The starting design is a nanobody set against an acylphosphatase-like domain-containing protein from Neoptera.

Target sequence: MGVRELQLTSPLVSVEFEVFGYFEGAYFKRYCKEECNKLGVGGWVKTSARGTIIGKLEGPRTRVDQMISWLSYCGSPGSQIDQCRLYNHEYLRRPEFRSFSIRF

Starting nanobody: QVQLQESGGGLVQAGGSLRLSCAASGSISSNNTMGWYRQAPGKEREFVAAILSSGITFYADSVKGRFTISRDNAKNTVYLQMNSLKPEDTAVYYCAVLDLSLNGSRYWGQGTQVTVSS

Predicted structure:
């Protein structure tokens, strides 16, 4: 079962997110990158100036929905998630990201 | 709006089992994630387990191997089978639903008490 086959069965989407909560010592961005890598989801994540976690997810809708659920429910060990806001949800014709990165 | 009806809580001896249920009704898309949190007295609410409508699951490390989450998509109902219960599992368990067709909206149940006696 290849990654290309999964992409053909699900539309390509992107979405931006902002996660509100408490993330000190939880390595949230590192865990987010690892989850995205496992799912083949591209994009980026960073800590915003106000201390929230912001970013963008890109991939097959089924994989992006899984990441949204992780950001909203599970998160990294020790994190507390109060809210996950989503915006700029788009369908894409081709990918804009080759990988998932942490930005500073 | 979305209404959540929890059931299955109660008092059980350590090592025992309970099965929690939560039925969602109202205006919710078929693309949703259902799950459970818990809160013990004097502690913060913590994630327990979640399951997507596709069947993909997430578990907190503290419950892996002991709890199993499942769902019935036709009934919009999520279940939590809790085995090998410990006194540390004592908490109010809250059902939550994330509607993936909405802008991050998450709905909460009123909670059901689980008490595990030694």
């Amino acid at each position: 079962m290849g990654v290309r086959e999964l992409q053909l069965t699900s539309p390509l989407v992107s979405v931006e997110f902002e996660v509100f909560g408490y993330f000190e010592g939880a390595y949230f961005k590192r865990y987010c990158k690892e989850e995205c890598n496992k799912l083949g989801v591209g994009g980026w994540v960073k800590t915003s100036a106000r201390g929230t976690i912001i970013g963008k997810l890109e991939g097959p809708r089924t994989r992006v929905d899984q990441m949204i659920s992780w950001l909203s429910y599970c998160g990294s060990p020790g994190s507390q998630i109060d809210q996950c806001r989503l915006y700029n949800h788009e369908y894409l014709r081709r990918p804009e990201f080759r990988s998932f990165s942490i930005r500073f | 709006q979305v209404q959540l009806q929890e059931s299955g809580g109660g008092l059980v001896q350590a090592g025992g089992s309970l099965r929690l249920s939560c039925a969602a009704s109202g205006s919710i898309s078929s693309n949703n994630t259902m799950g459970w949190y818990r809160q013990a007295p004097g502690k913060e609410r913590e994630f327990v387990a979640a399951i997507l409508s596709s069947g993909i699951t997430f578990y907190a490390d503290s419950v892996k191997g002991r709890f199993t989450i499942s769902r019935d998509n036709a009934k919009n109902t999520v279940y939590l089978q809790m085995n090998s219960l410990k006194p540390e599992d004592t908490a109010v368990y809250y059902c939550a639903v994330l509607d993936l067709s909405l802008n991050g909206s998450r709905y909460w149940g009123q909670g059901t008490q689980v008490t595990v006696s030694s």

Numbering is sequential along each chain, without an antibody numbering scheme. All structures and outcomes here are computed, with each design judged at its predicted interface, and none is measured.

The nanobody sits on a helical stretch of the target running from D65 to C74. The target's Y73 lies among binder residues T33, Y37, F47, A50, A96 and L98, and also hydrogen-bonds to the binder's backbone. In CDR1, N31 and T33 hydrogen-bond to the target's D65 and S69. In CDR2, L52, I56 and F58 gather around its Q66. In CDR3, L100 rests against its D65 and I68, while R106 bonds to the backbone of its S72.

Each candidate is made from the best design so far, called the template, and compared with it. All edits are to the binder.

## Candidate 1

Q: What do G35W in CDR1 and L98F in CDR3 do to the starting design?

A: The modelled interface deteriorates sharply, and no reliable pose emerges. In the template, G35 grazes the target's Y73, and L98 lies against its S72 and Y73. Either new aromatic ring could crowd the space that tyrosine occupies.

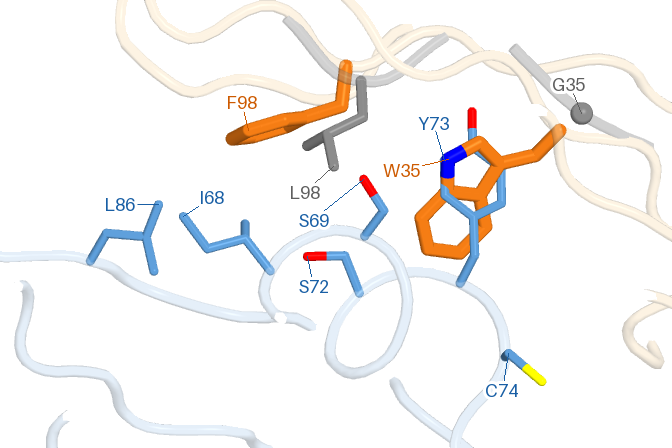
G35W and L98F overlaid on the template's pose near S72 and Y73, with old side chains gray, new ones orange and target residues blue. Only one of the repeated predictions is pictured each time, with dashes for its possible hydrogen bonds; only those that persist from model to model count as bonds in the text.

## Candidate 2

Q: How does N31M in CDR1 fare alongside L52H in CDR2?

A: Computed binding goes far down, leaving the complex uncertain. Methionine cannot reproduce N31's hydrogen bond to the target's D65, and histidine puts a polar ring where L52 meets its Q66 and S69. Either change could be responsible.

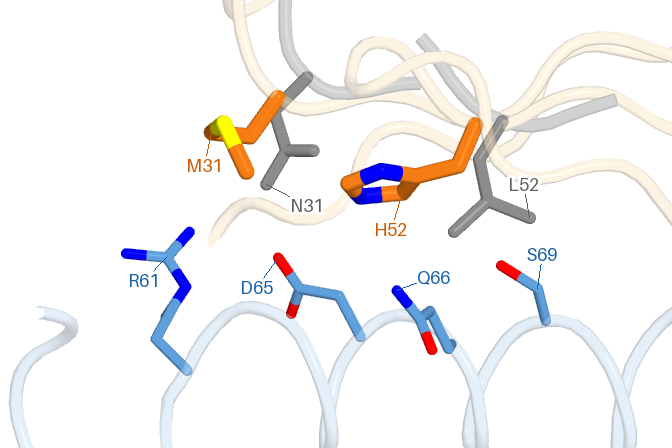
N31M and L52H beside the target's D65, Q66 and S69.

## Candidate 3

Q: What follows from T33L in CDR1 with F58D in CDR2?

A: A large predicted loss follows, with no dependable placement. Leucine lacks the hydroxyl that T33 offers the target's S69. Aspartate substitutes a small charged group for the ring covering its Q66, W70 and C74. The two effects cannot be separated here.

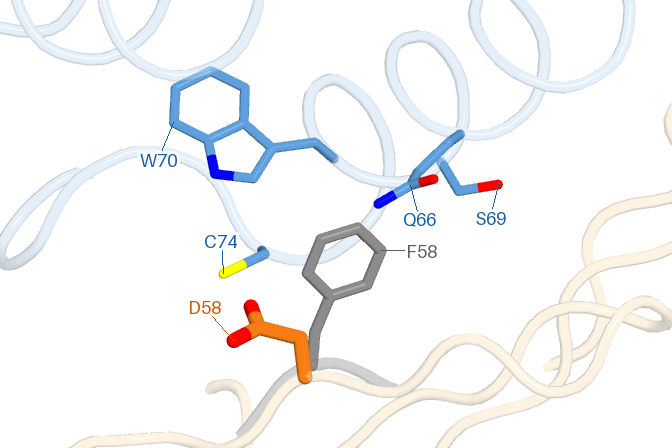
F58D overlaid on the template's pose near the target's Q66, W70 and C74.

## Candidate 4

Q: Where does the CDR3 pair A96I and R106K rank?

A: It ranks higher and becomes the template. I96 keeps alanine's packing and backbone bond with the target's Y73, and K106 keeps arginine's bond to the backbone of its S72. Nearby, the binder's L100 gains a backbone hydrogen bond to the target's R61. The loop may settle differently, but neither edit can be credited alone.

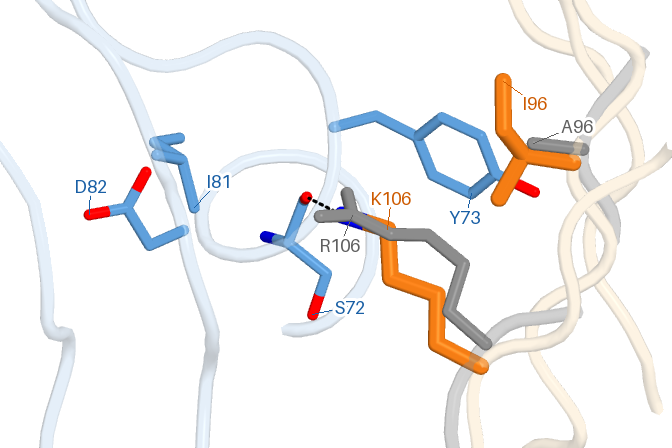
A96I and R106K with the target's S72 and Y73.

## Candidate 5

Q: What happens with N31D and L98S?

A: The modelled interaction gets much weaker, and the pose is unresolved. Aspartate brings a negative charge to where N31 bonds with the target's acidic D65, which could cause repulsion. Serine removes most of the side chain that L98 lays against the target's S72 and Y73.

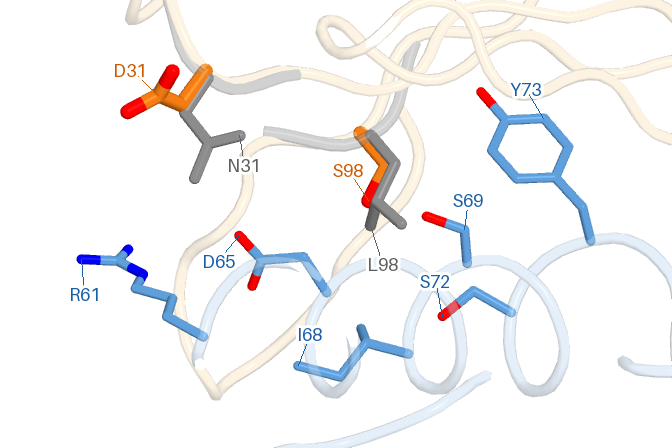
N31D and L98S overlaid on the template's pose near the target's D65, S72 and Y73.

## Candidate 6

Q: How do I96W and L100Y, both in CDR3, compare with the template?

A: They rank far lower, without a trustworthy complex. I96 lies against the target's Y73, and L100 against its D65 and I68. Large rings may not fit these aliphatic positions, though one misfit could account for the whole result.

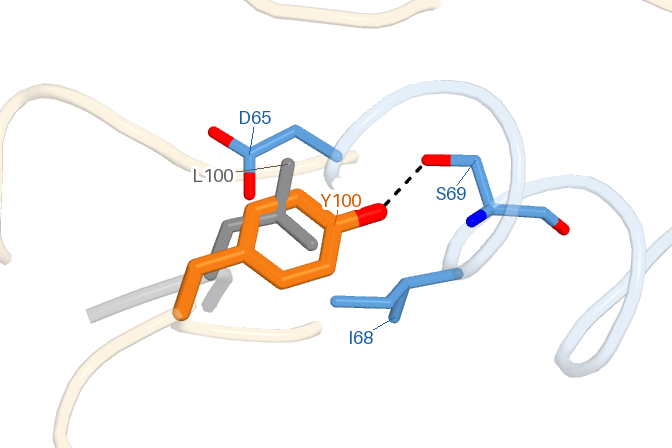
L100Y near the target's D65, I68 and S69.

## Candidate 7

Q: What is the effect of I96L with L102F, further along CDR3?

A: Computed binding is about level, so the template stays. L96 makes the same contacts with the target's Y73 as isoleucine. L102 only brushes the target's L86 and H89, and phenylalanine brushes just L86, so the ring seems to find little to engage.

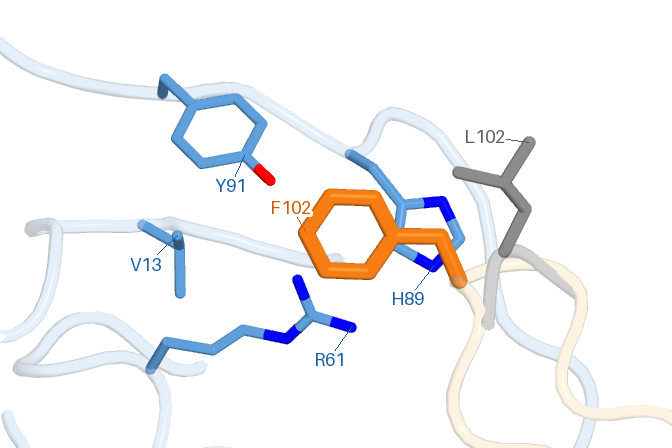
L102F near the target's H89 and Y91.

## Candidate 8

Q: What comes of restoring alanine with I96A while adding D99L in CDR3?

A: The modelled interface improves, and this becomes the template, carrying D99L and R106K. A96 retains the contacts with the target's Y73, while position 99 has no lasting target contact as either aspartate or leucine.

The gains lie elsewhere. The binder's Y37 and R45 bond to the target's backbone at S72 and I81, respectively, and K106 now packs against its Y73. An indirect shift in CDR3 is plausible, but the contacts do not show which edit drives it.

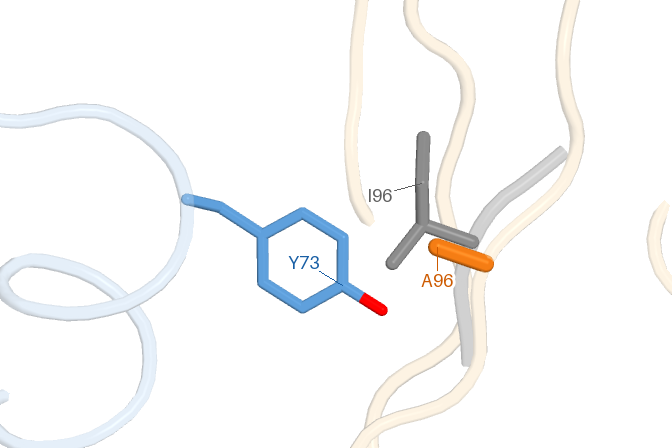
I96A beside the target's Y73.

## Candidate 9

Q: What does T33L do on its own?

A: Computed binding drops steeply, and no convincing pose remains. T33 hydrogen-bonds to the target's S69 while fitting against S69 and Y73. Leucine is bulkier and has no hydroxyl, so this spot appears to need a small polar side chain. This edit may also have been enough to undo candidate 3.

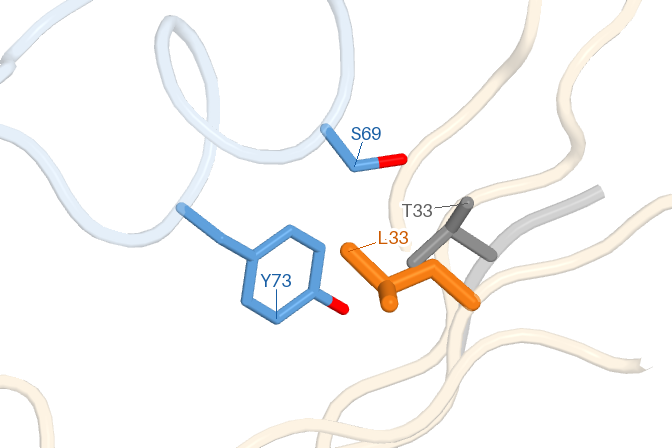
T33L beside the target's S69 and Y73.

## Candidate 10

Q: How does the template respond to N31D with L100D?

A: The predicted loss is large, and the binder's placement becomes uncertain. Both N31 and L100 contact the target's D65, so the edits could cluster negative charges there. Aspartate is also a poor substitute for leucine against the target's hydrophobic I68.

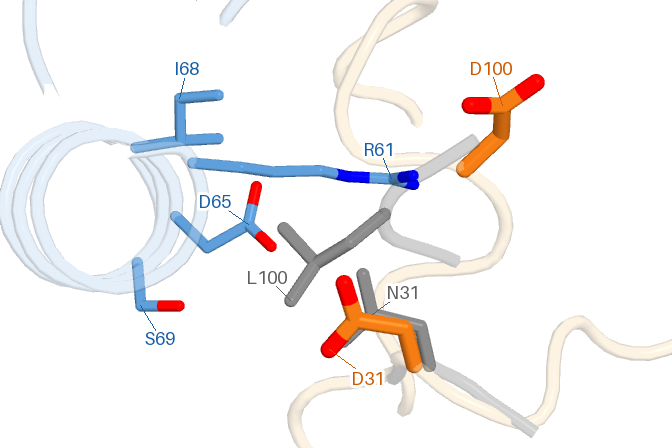
N31D and L100D overlaid on the template's pose near the target's D65 and I68.

## Candidate 11

Q: What results from G35A together with L100V?

A: The modelled interaction weakens greatly, with no reliable pose. G35 skims the target's Y73, where even an added methyl group might intrude. Valine may be too short to match L100's reach to the target's D65 and I68. Neither explanation is tested separately.

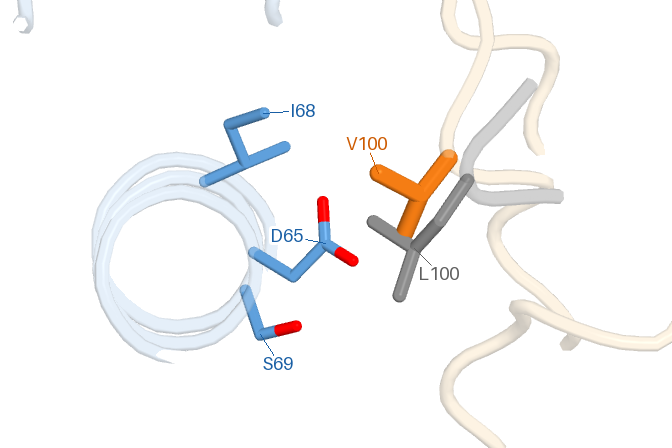
L100V overlaid on the template's pose near the target's D65 and I68.

## Candidate 12

Q: Where do A96V and K106V leave the design?

A: It ranks far lower and lacks a credible complex. Valine at 106 cannot supply lysine's hydrogen bond to the backbone of the target's S72, and has less length to lay along its Y73. Since position 96 has accommodated alanine, isoleucine and leucine, K106V is the likelier cause.

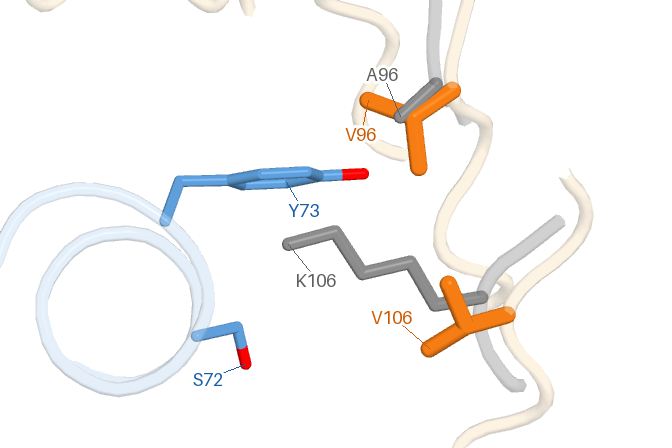
A96V and K106V with the target's S72 and Y73.

## Candidate 13

Q: What does L98I alone change?

A: The modelled interface deteriorates badly, and the pose is no longer dependable. L98 packs on the target's Y73 and bonds to it through the backbone. Isoleucine has the same size and hydrophobicity but branches closer to the backbone, which may disturb that arrangement.

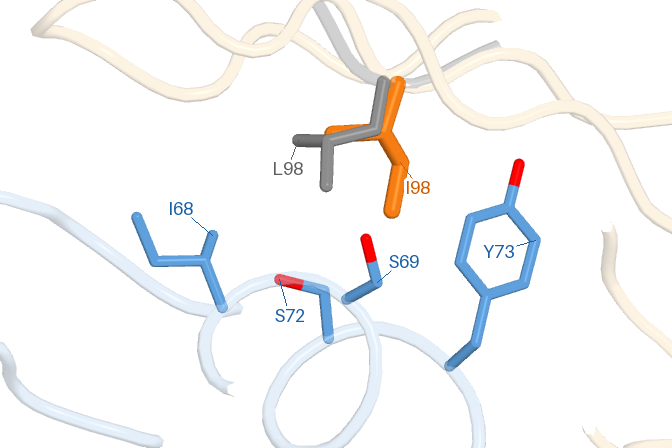
L98I near the target's S72 and Y73.

## Candidate 14

Q: How does T33K fare with the reversion K106R?

A: Computed binding goes down heavily, with no settled pose. Arginine at 106 already bonded to the target's S72 backbone in the starting design, so suspicion falls mainly on T33K. A long, charged lysine probably fits poorly where threonine nestles against the target's S69 and Y73.

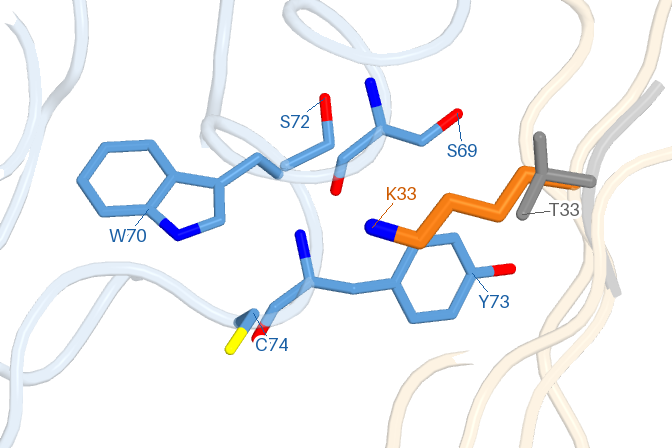
T33K overlaid on the template's pose near the target's S69 and Y73.

## Candidate 15

Q: What is the effect of L52A in CDR2?

A: It brings a large predicted loss. L52 rests on the target's Q66 and S69, whereas alanine keeps no consistent contact. The binder's L98 picks up packing against the target's S72, but this does not compensate. Leucine's reach seems necessary to cover this part of the helix.

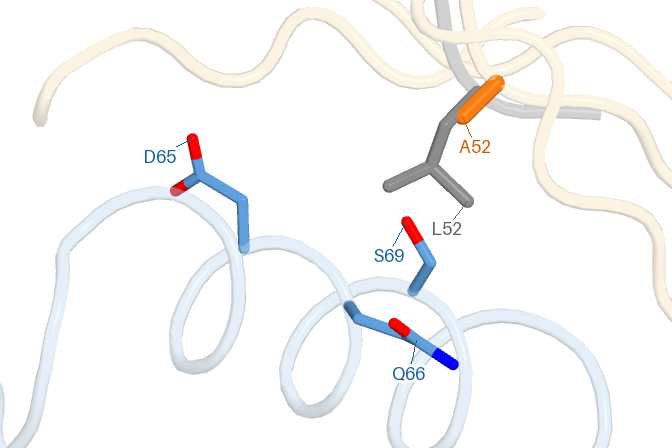
L52A near the target's Q66 and S69.

## Candidate 16

Q: What about F58M, also in CDR2?

A: The modelled interaction is essentially unchanged, and the template is kept. Methionine packs on the target's S69 and W70, as phenylalanine does in the template. The binder's L98 gains contact with the target's S72, while L52 loses contact with its S69. A sizeable nonpolar side chain appears sufficient at 58, even without a ring.

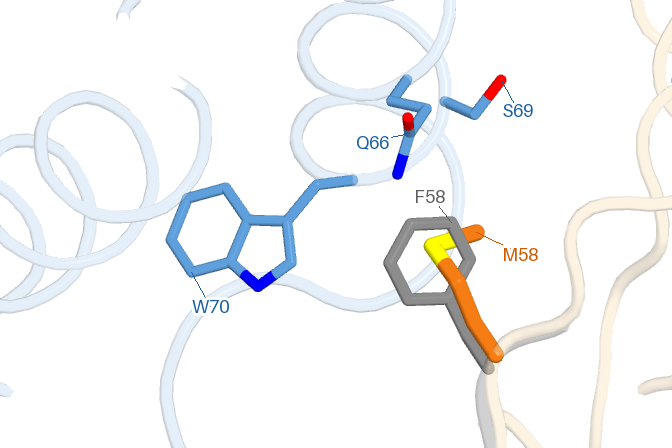
F58M beside the target's S69 and W70.

## Candidate 17

Q: What do F58Y and L98E do together?

A: The modelled interface gets far worse, with no clear placement. Tyrosine adds a hydroxyl to the ring lying against the target's S69 and W70. Glutamate puts a charge where L98 meets its Y73, and burying that charge could be costly. The pairing leaves the cause open.

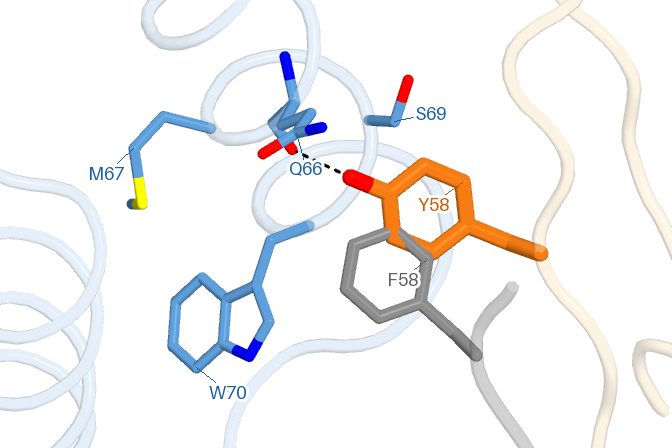
F58Y near the target's Q66, S69 and W70.

## Candidate 18

Q: How does L98Q alone compare with the template?

A: It gives a predicted gain and is carried forward. Q98 keeps the backbone bond to the target's Y73 but gives up leucine's packing there. It now lies against the target's S72 and C84, hydrogen-bonding to S72 and to the backbone of C84. The binder's G35 and V97 gain backbone bonds to the target's Y73, and R45 gains one to its Q80, although F58 loses contact with its W70.

Glutamine's neutral amide seems to bridge the target's helix and neighboring strand. Like leucine, it does not branch next to the backbone. It also reaches further than serine and lacks both glutamate's charge and phenylalanine's bulk.

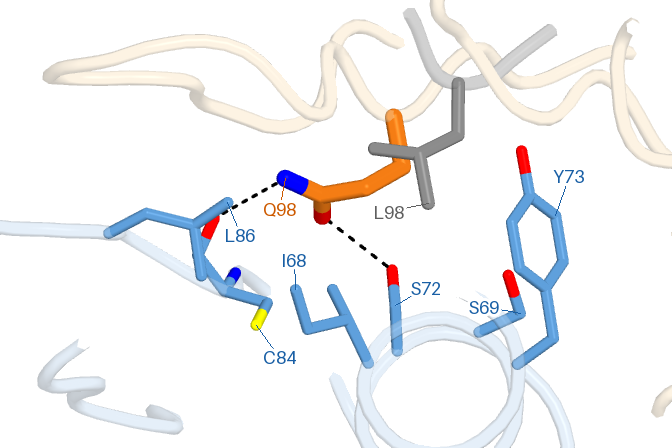
L98Q with the target's S72, Y73 and C84.

## What the target wants

Candidate 18 is the best design overall. It carries L98Q, D99L and R106K, ranks far higher than the start, and has a confidently predicted interface.

Final nanobody: QVQLQESGGGLVQAGGSLRLSCAASGSISSNNTMGWYRQAPGKEREFVAAILSSGITFYADSVKGRFTISRDNAKNTVYLQMNSLKPEDTAVYYCAVQLLSLNGSKYWGQGTQVTVSS

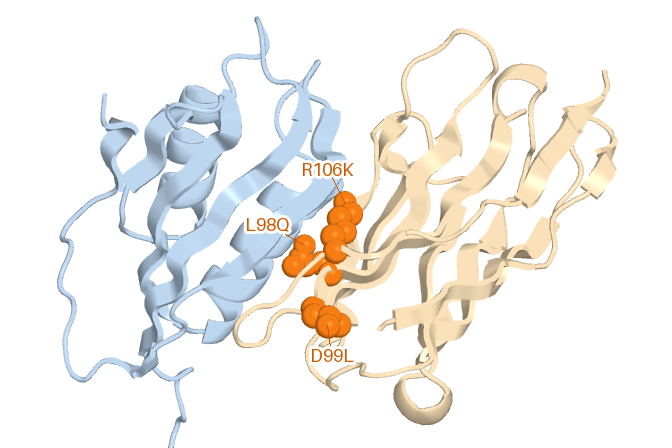
The whole final complex, with the target pale blue, the binder pale orange and side chains that differ from the start as orange spheres.

The predictions favor a close fit around the target's Y73, supplied by the binder's T33, G35, Y37, F47, A50, A96 and K106. Along the helix, they favor small, polar threonine at binder position 33, leucine's reach at 52, and phenylalanine or methionine at 58. Position 96 accepts alanine, isoleucine or leucine, while 106 appears to suit a long, basic side chain.

At 98, glutamine is favored, linking the target's S72 and C84. The final model extends along that strand: the binder's R45 forms a salt bridge with the target's D82, W108 packs on D82, and N103 and G104 pair with the backbone of its L86. The binder's L99 accompanies a gain, but its own role is unresolved.

The clearest edits to avoid are T33L, L52A and L98I, each a large predicted loss alone. Paired edits suggest, less firmly, keeping N31, G35 and L100, and avoiding both acidic side chains near the target's D65 and added aromatic bulk around its Y73.